# Mutating a nanobody against a YwqK family antitoxin

The starting design is a 115-residue nanobody set against a YwqK family toxin-antitoxin system antitoxin from Corallococcus.

Target: MQRVQFDDLMVGDDQLMFWGDRPFSGVAFELFPNGRLAIETGYAEGLMEGGSRTWSELGVVVEEVQHWGGVRHGPSRSWDEEGRLRVEAVYEYGILVAEQRWSESGEKEGGWRMGPDDKLFRMLELNRARFGGRAPPV

Starting design: QVQLVESGGGLVQAGGSLRLSCAASGFTFPIFLMAWYRQAPGKEREWVAAIYGLSGTIKYADSVKGRFTISRDNAKNTVYLQMNSLKPEDTAVYYCYVLGFSSYWGQGTQVTVSA

Backbone model:
Amino acid sequence: MQRVQFDDLMVGDDQLMFWGDRPFSGVAFELFPNGRLAIETGYAEGLMEGGSRTWSELGVVVEEVQHWGGVRHGPSRSWDEEGRLRVEAVYEYGILVAEQRWSESGEKEGGWRMGPDDKLFRMLELNRARFGGRAPPV
Amino acid sequence: QVQLVESGGGLVQAGGSLRLSCAASGFTFPIFLMAWYRQAPGKEREWVAAIYGLSGTIKYADSVKGRFTISRDNAKNTVYLQMNSLKPEDTAVYYCYVLGFSSYWGQGTQVTVSA
């Protein structure tokens, strides 16, 4: 599995990320100016796929996300720098479909779930129909 | 949800300049690759310029090197494309593109360069 710095990849006309003349498969990473790891993201055939993890400058994991086909797909979580869970969400085909937030004290704050009246509901249903046999289960 | 809004397109004579802007919302820090693409009538969309993630590494397509400058204002979540010495072949719809944990497109802004 190749592990490369993100800015060594080239974005192509088709928005795939390339390592040399081939679509990248492996892990791309980025560093903060202080040299600490900031982001790691999995790629398959030039598109984000699998896990991605983001850190603060202090080295604390602040976000974890799943991708398929270059977009968010599956669960995601974010934390503050004290390690407290602040957001838990589910994406499908790049679309936020559910979200739960927590306060600094751990109290639930305004959960949300996609419904028929939401702007992106129709697009979500189209993507489910188009990709549901190929995408990882959510 | 991430949203991208391009502006600054217009009609300009060859040799002139335009500055495109792309305002982004829905994310909190400058860790994304930001790029400009363009599509001329009857042509496929092509990459123009990119500014990479946290490093800020900048790359240009050969056809625009020395004439176009990409830049980013992280405080405003905005990427710019300064286009100088414009040519009729630069006529296209210009699209803002952001890649981070997901990919996002703007709706585009028309640039027309008259002879």

Numbering is sequential along each chain, without an antibody scheme. Every structure and binding outcome here comes from computation, not experiment.

The nanobody's CDR2 loop gathers around target D7, while CDR1 meets target F6 and I39. Framework residues Y37 and W47 lie along target M10 to Q15, and CDR3 reaches target Q15, M17, M48 and R72. Each mutant is compared with the parent sequence, the best design up to that point.

## G100N and S102K

In CDR3, G100 grazes target M48 and S102 grazes target V71. Do G100N and S102K tighten or loosen the modelled complex?

They loosen it greatly, and no reliable pose emerges. The loop may need glycine's flexibility or lack room for larger residues.

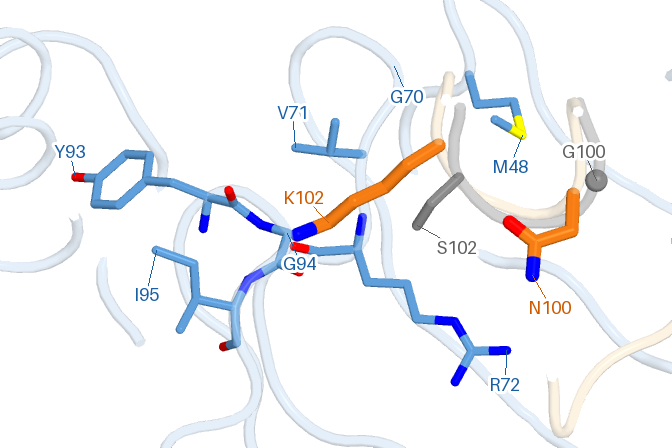
G100N and S102K overlaid on the parent's pose near target M48, V71 and R72, with old side chains gray, new ones orange and target residues blue. In every panel, a dashed line is a polar contact in that particular model; some don't hold up in repeat predictions, and the text doesn't count them.

## G53A and L99Y

G53 in CDR2 brushes target E30, and L99 in CDR3 rests against target F6, M17 and M48. Is predicted binding worse or better with G53A and L99Y?

Worse. A53 finds no lasting contact, while Y99 meets target Q15 and M17 but leaves F6 and M48. Leucine may fit this hydrophobic patch better than a rigid ring with a polar tip.

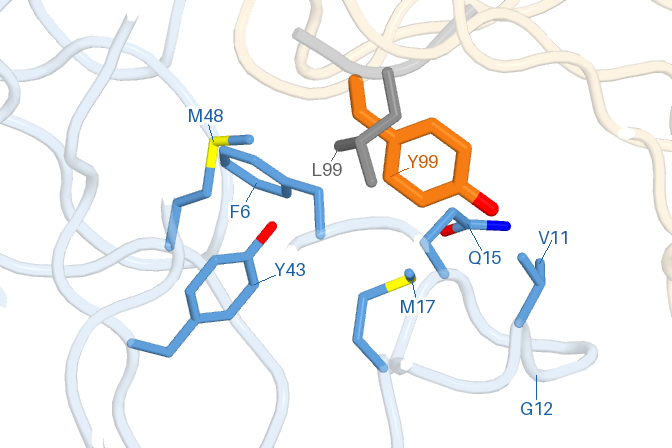
L99Y beside target F6, Q15, M17 and M48.

## F29Q and L33W

In CDR1, F29 has no consistent contact and L33 leans on target F6. Are F29Q and L33W expected to increase affinity?

No, a large decrease is expected. Q29 only skims target E63 and R72, and W33 lies against target M10 and V11. The pose shifts and binder Y37 loses its packing with target D13 and Q15, perhaps because the bulky tryptophan displaces the framework.

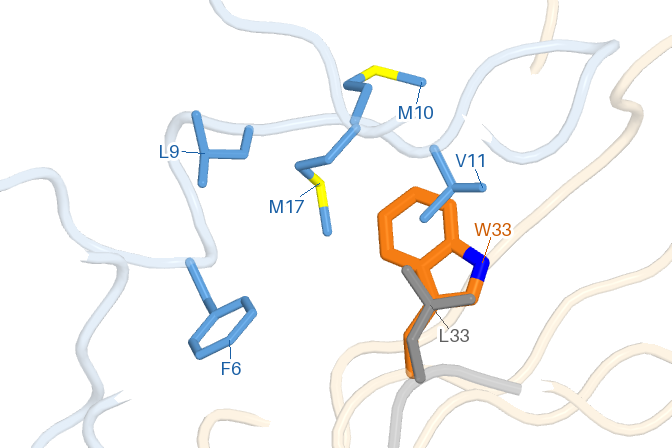
L33W beside target F6, M10 and V11.

## T57F and L99P

T57 in CDR2 hydrogen-bonds to target D7, and L99 covers target F6, M17 and M48. Should T57F with L99P count as a predicted downgrade?

Yes, a large one. The pose moves, F57 touches target D7 without a hydrogen bond, and P99 hardly reaches target M48 and G70. Losing both a hydroxyl and hydrophobic cover probably contributes.

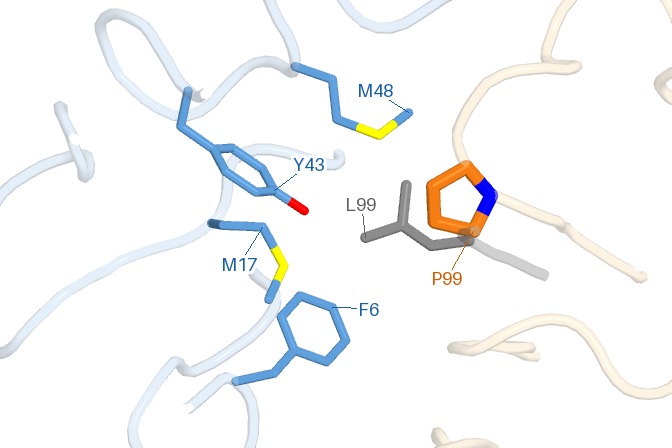
L99P near target F6, M17 and M48.

## L54V and Y97N

L54 in CDR2 touches target F32 and bonds through its backbone to target E30, while Y97 in CDR3 lies against target Q15. Do L54V and Y97N make the modelled binder stickier?

No, less sticky. V54 keeps both interactions, but N97 scarcely reaches target Q15, and binder Y37 loses its bond to target G12. The missing ring at 97 is the likelier cause.

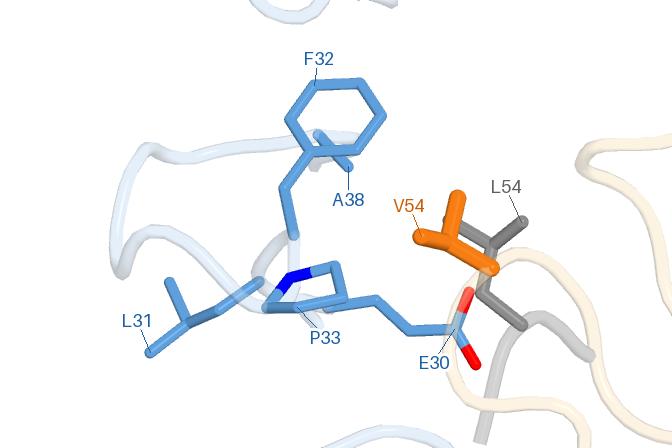
L54V beside target E30 and F32.

## S55P and K59R

In CDR2, S55 hydrogen-bonds to target D7, while K59 bonds to the backbone of target D7 and L9 and touches M10. Is predicted binding gained or reduced with S55P and K59R?

Reduced. The binder adopts a different pose, with P55 at target R101 and R59 among target V62, W79, D80 and E81. Altering both hydrogen-bond donors may unseat CDR2, even though the positive charge remains.

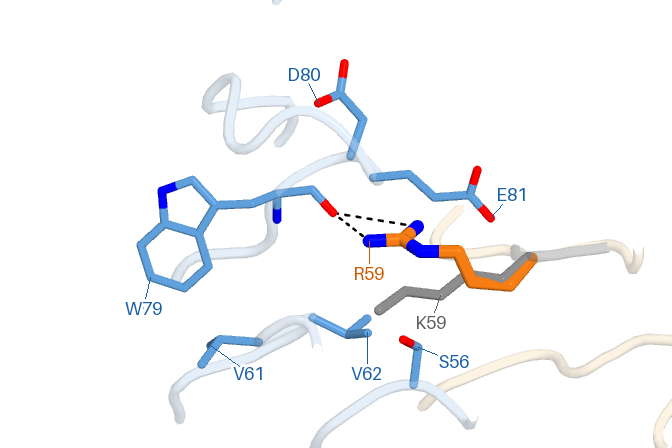
K59R near target V62, W79, D80 and E81, with the parent overlaid on the mutant's pose.

## Y97F and F101Q

In CDR3, Y97 touches target Q15 and F101 touches target R72. Do Y97F and F101Q tighten or loosen the modelled complex?

They tighten it, and this mutant becomes the parent sequence. F97 stays against target Q15, so the hydroxyl appears dispensable. Q101 hydrogen-bonds to target S52, touches V65 and bonds through its backbone to H67. Binder P30 also gains target T54, and binder F32 gains target F6 and I39. This broader seating may explain the gain, though neither mutation is tested alone.

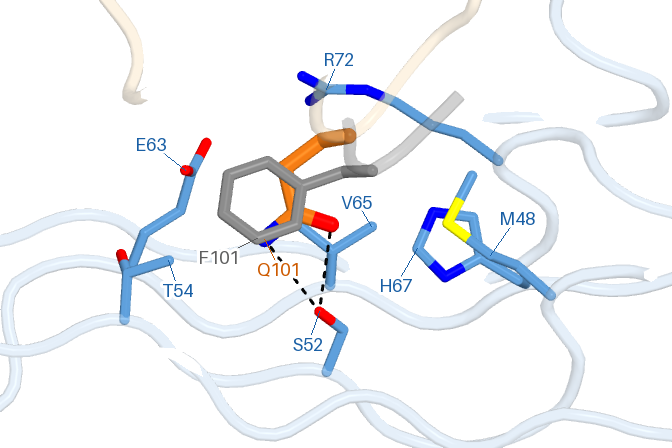
F101Q among target S52, V65, H67 and R72.

## P30N and K59M

P30 in CDR1 now rests on target T54, and K59 bonds to the backbone of target D7 and L9. Is predicted binding worse or better with P30N and K59M?

Much worse. N30 holds no steady contact, and M59 keeps only lysine's packing against target M10. Methionine has similar reach but no amino group to offer backbone carbonyls, a plausible part of the loss.

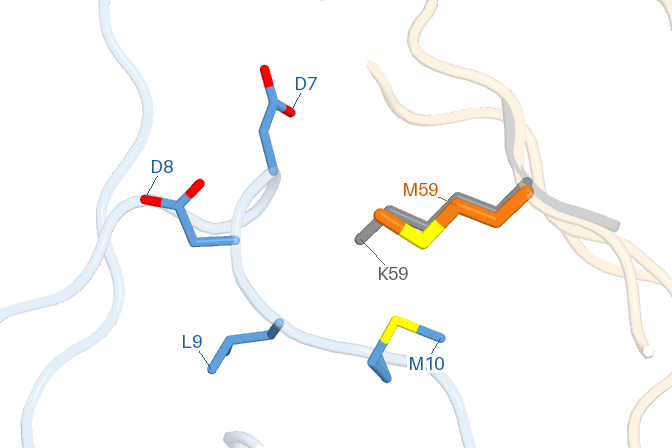
K59M beside target D7, L9 and M10.

## L54T and T57A

L54 engages target E30 and F32, and T57 hydrogen-bonds to target D7. Are L54T and T57A expected to raise affinity?

No, a decrease is expected. T54 of the binder just brushes target D7 and E30, and A57 has no stable partner. New framework bonds to target D14 and Q15 apparently cannot make up for the sparser CDR2 contact.

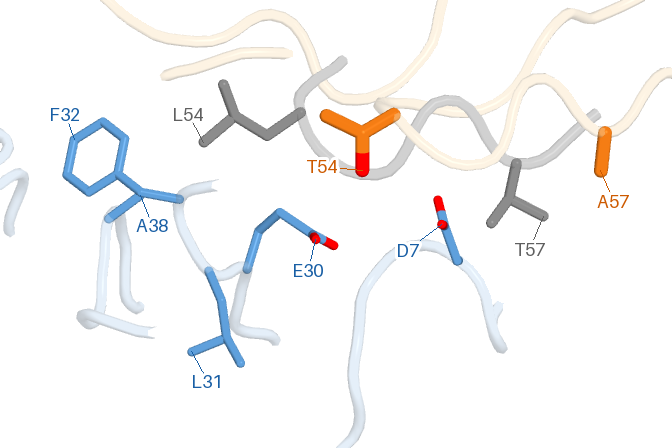
L54T and T57A near target D7, E30 and F32.

## L33G and L54N

L33 touches target M17 in this parent, and L54 lies against target E30 and F32. Is the mutant with L33G and L54N a predicted downgrade?

Yes, a steep one. N54 hydrogen-bonds to target E30, but G33 loses contact. The pose shifts, bringing binder E44 near the like-charged target D14. Removing hydrophobic bulk at both positions may let the binder slide.

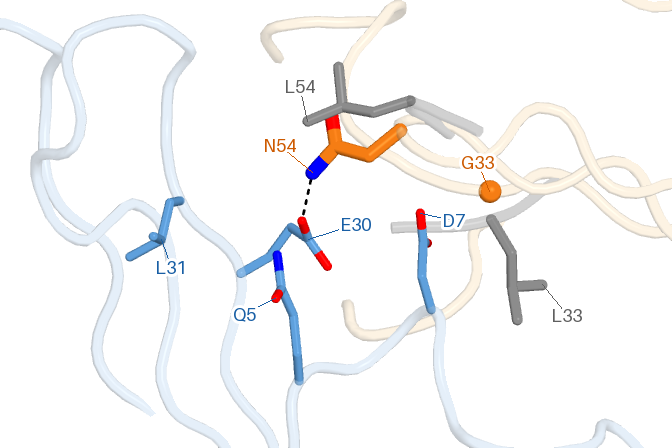
L33G and L54N near target D7 and E30, with the parent overlaid on the mutant's pose.

## F32I and S55V

Binder F32 in CDR1 sits against target F6 and I39, while S55 hydrogen-bonds to target D7 and, through its backbone, E30. Do F32I and S55V make the modelled binder stickier?

No, far less sticky. I32 keeps the old contacts and adds target E30. V55, however, loses its hold, and binder T57 also lets go of target D7. The missing serine hydroxyl is the more probable cause.

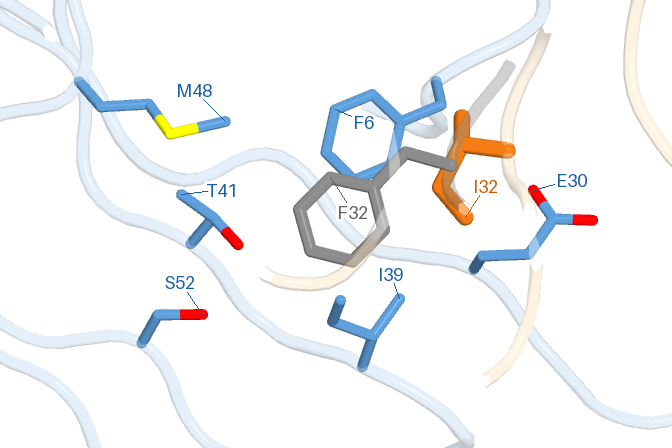
F32I beside target F6, E30 and I39.

## K59Y and F97L

K59 bonds to the backbone of target D7 and L9, and F97 lies on target Q15. Is predicted binding gained or reduced with K59Y and F97L?

Sharply reduced. The model settles on no trustworthy pose, so contacts cannot explain the result. Losing either the amino group or the ring at 97 could matter.

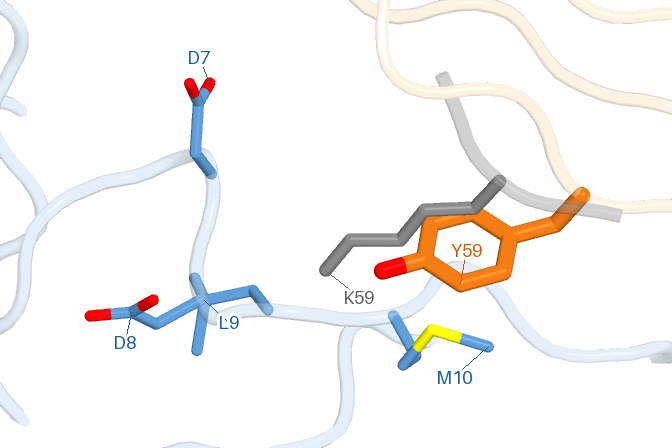
K59Y near target D7, L9 and M10.

## K59W and Q101N

K59 engages target D7, L9 and M10, while Q101 engages target S52, V65 and H67. Do K59W and Q101N tighten or loosen the modelled complex?

They loosen it considerably. W59 touches target M10 without lysine's hydrogen bonds, and N101 trades its former partners for a bond to target E63. Asparagine may be too short to span this site, and lysine again appears hard to replace.

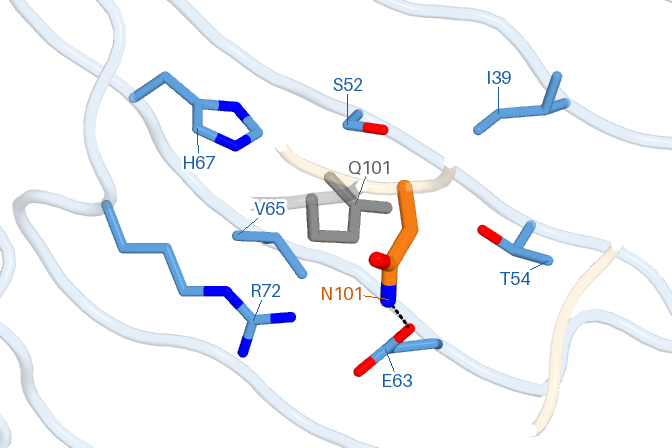
Q101N among target S52, E63, V65 and H67.

## S55F and F97I

S55 bonds to target D7 and E30, and F97 rests against target Q15. Is predicted binding worse or better with S55F and F97I?

Far worse, with no dependable pose to inspect. Phenylalanine may crowd the acidic site, and branched isoleucine may substitute poorly for a flat ring.

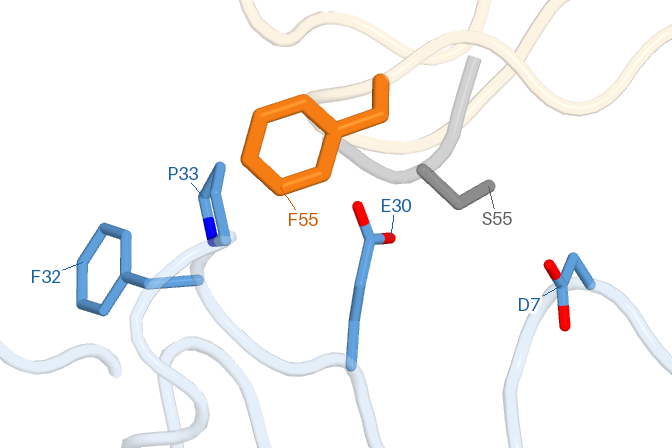
S55F overlaid on the parent's pose near target D7, E30 and F32.

## F32L and Q101F

Binder F32 touches target F6 and I39, while Q101 contacts target S52, V65 and H67. Are F32L and Q101F expected to increase affinity?

Yes, an increase is expected, and both mutations enter the parent sequence. L32 keeps target F6 and I39. The restored F101 retains the backbone bond to target H67 and spreads across target I39, S52, T54, E63, V65 and H67, whereas it originally touched only R72. The smaller leucine may make room for this ring, although the contributions are not separated.

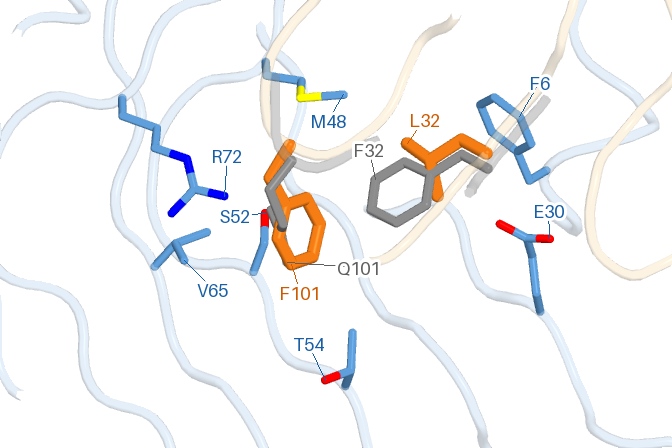
F32L and Q101F near target F6, S52, T54 and V65.

## P30R and F101Y

P30 touches target I39 and T54, and F101 covers the neighbouring strands, including T54, V65 and H67. Should P30R with F101Y count as a predicted downgrade?

Yes, a downgrade. Y101 keeps most of the ring's contacts and hydrogen-bonds to target T54, while R30 reaches instead to target F32 and the W55 backbone. The contacts give no clear explanation, but losing proline's rigidity or burying a hydroxyl could outweigh the new bonds.

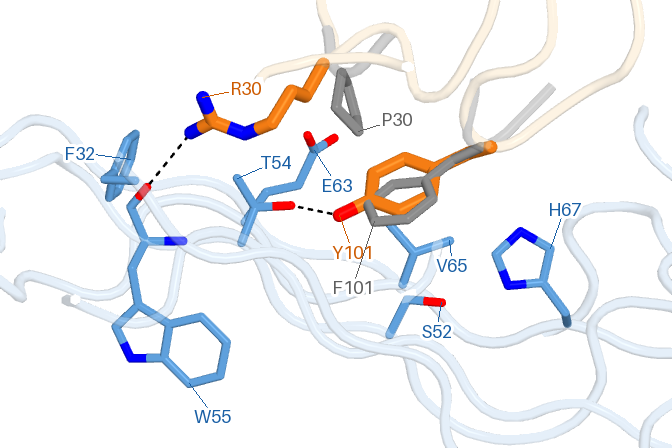
P30R and F101Y near target F32, T54, W55 and H67.

## Y52V and F97H

Y52 in CDR2 lies against target F6 and D7 and bonds to the L9 backbone, while F97 touches target Q15. Do Y52V and F97H make the modelled binder stickier?

No, much less sticky, and the pose is uncertain. Valine lacks tyrosine's reach and hydroxyl, and histidine's ring is smaller and more polar than phenylalanine's, so either could be responsible.

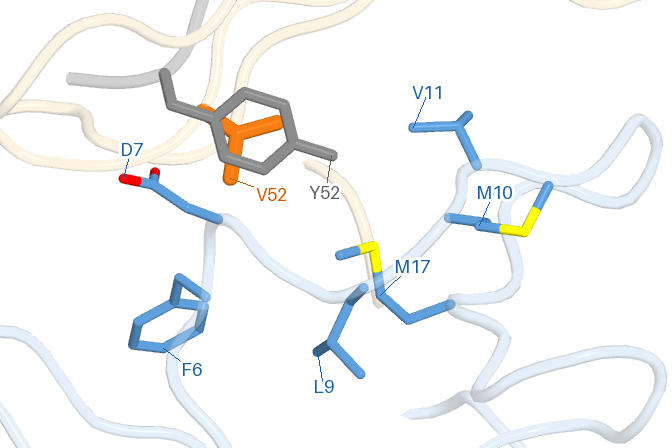
Y52V near target F6, D7 and L9.

## L54Y and F97V

In this parent, L54 touches target E30 and F97 touches target Q15. Is predicted binding gained or reduced with L54Y and F97V?

Greatly reduced. Y54 engages target E30, F32 and A38, and V97 still reaches target Q15. Elsewhere, binder F101 loses target I39 and S52, and binder S55 loses its packing with target D7. The local gains may come at the expense of the overall fit.

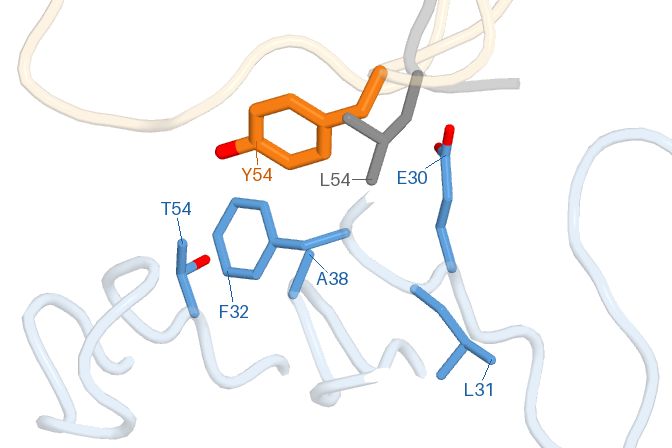
L54Y beside target E30, F32 and A38.

## What the target wants

The best design differs from the start only by F32L and Y97F, since position 101 has returned to phenylalanine. Its modelled interface is confident and its predicted binding is far better.

Final design: QVQLVESGGGLVQAGGSLRLSCAASGFTFPILLMAWYRQAPGKEREWVAAIYGLSGTIKYADSVKGRFTISRDNAKNTVYLQMNSLKPEDTAVYYCFVLGFSSYWGQGTQVTVSA

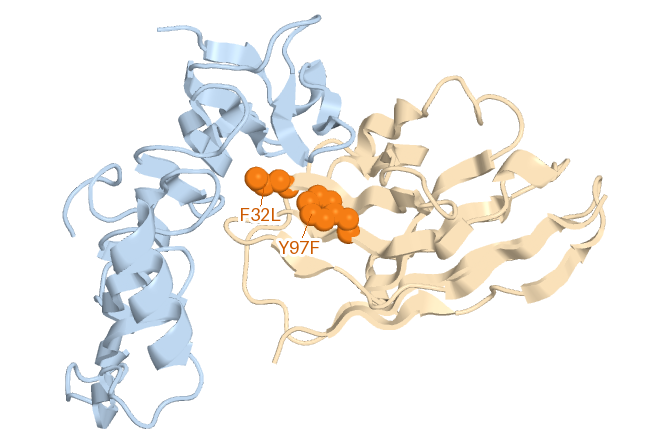
The final complex, with the target pale blue, the binder pale orange and the side chains that differ from the start as orange spheres.

Because mutations come in pairs, preferences at single positions are inferences. Around target D7 and L9, the predictions favor hydrogen-bond donors: small hydroxyl residues at binder 55 and 57, tyrosine at 52 and lysine at 59. Binder L54 sits alongside, against target E30.

Over target F6, M17, I39 and M48, they favor moderate hydrophobic bulk, supplied by binder P30, L32, L33 and L99. Phenylalanine is favored at 97 against target Q15, and at 101, alongside L32, across target S52, T54, V65 and H67. Framework Y37, W47 and W105, never mutated here, hold the target stretch from M10 to Q15.

The predictions discourage removing the donors around target D7, replacing the ring at 97 with a smaller side chain, making position 33 very large or very small, and enlarging 100 and 102 together. Extra contacts at one residue are not enough when the rest of the interface gives way.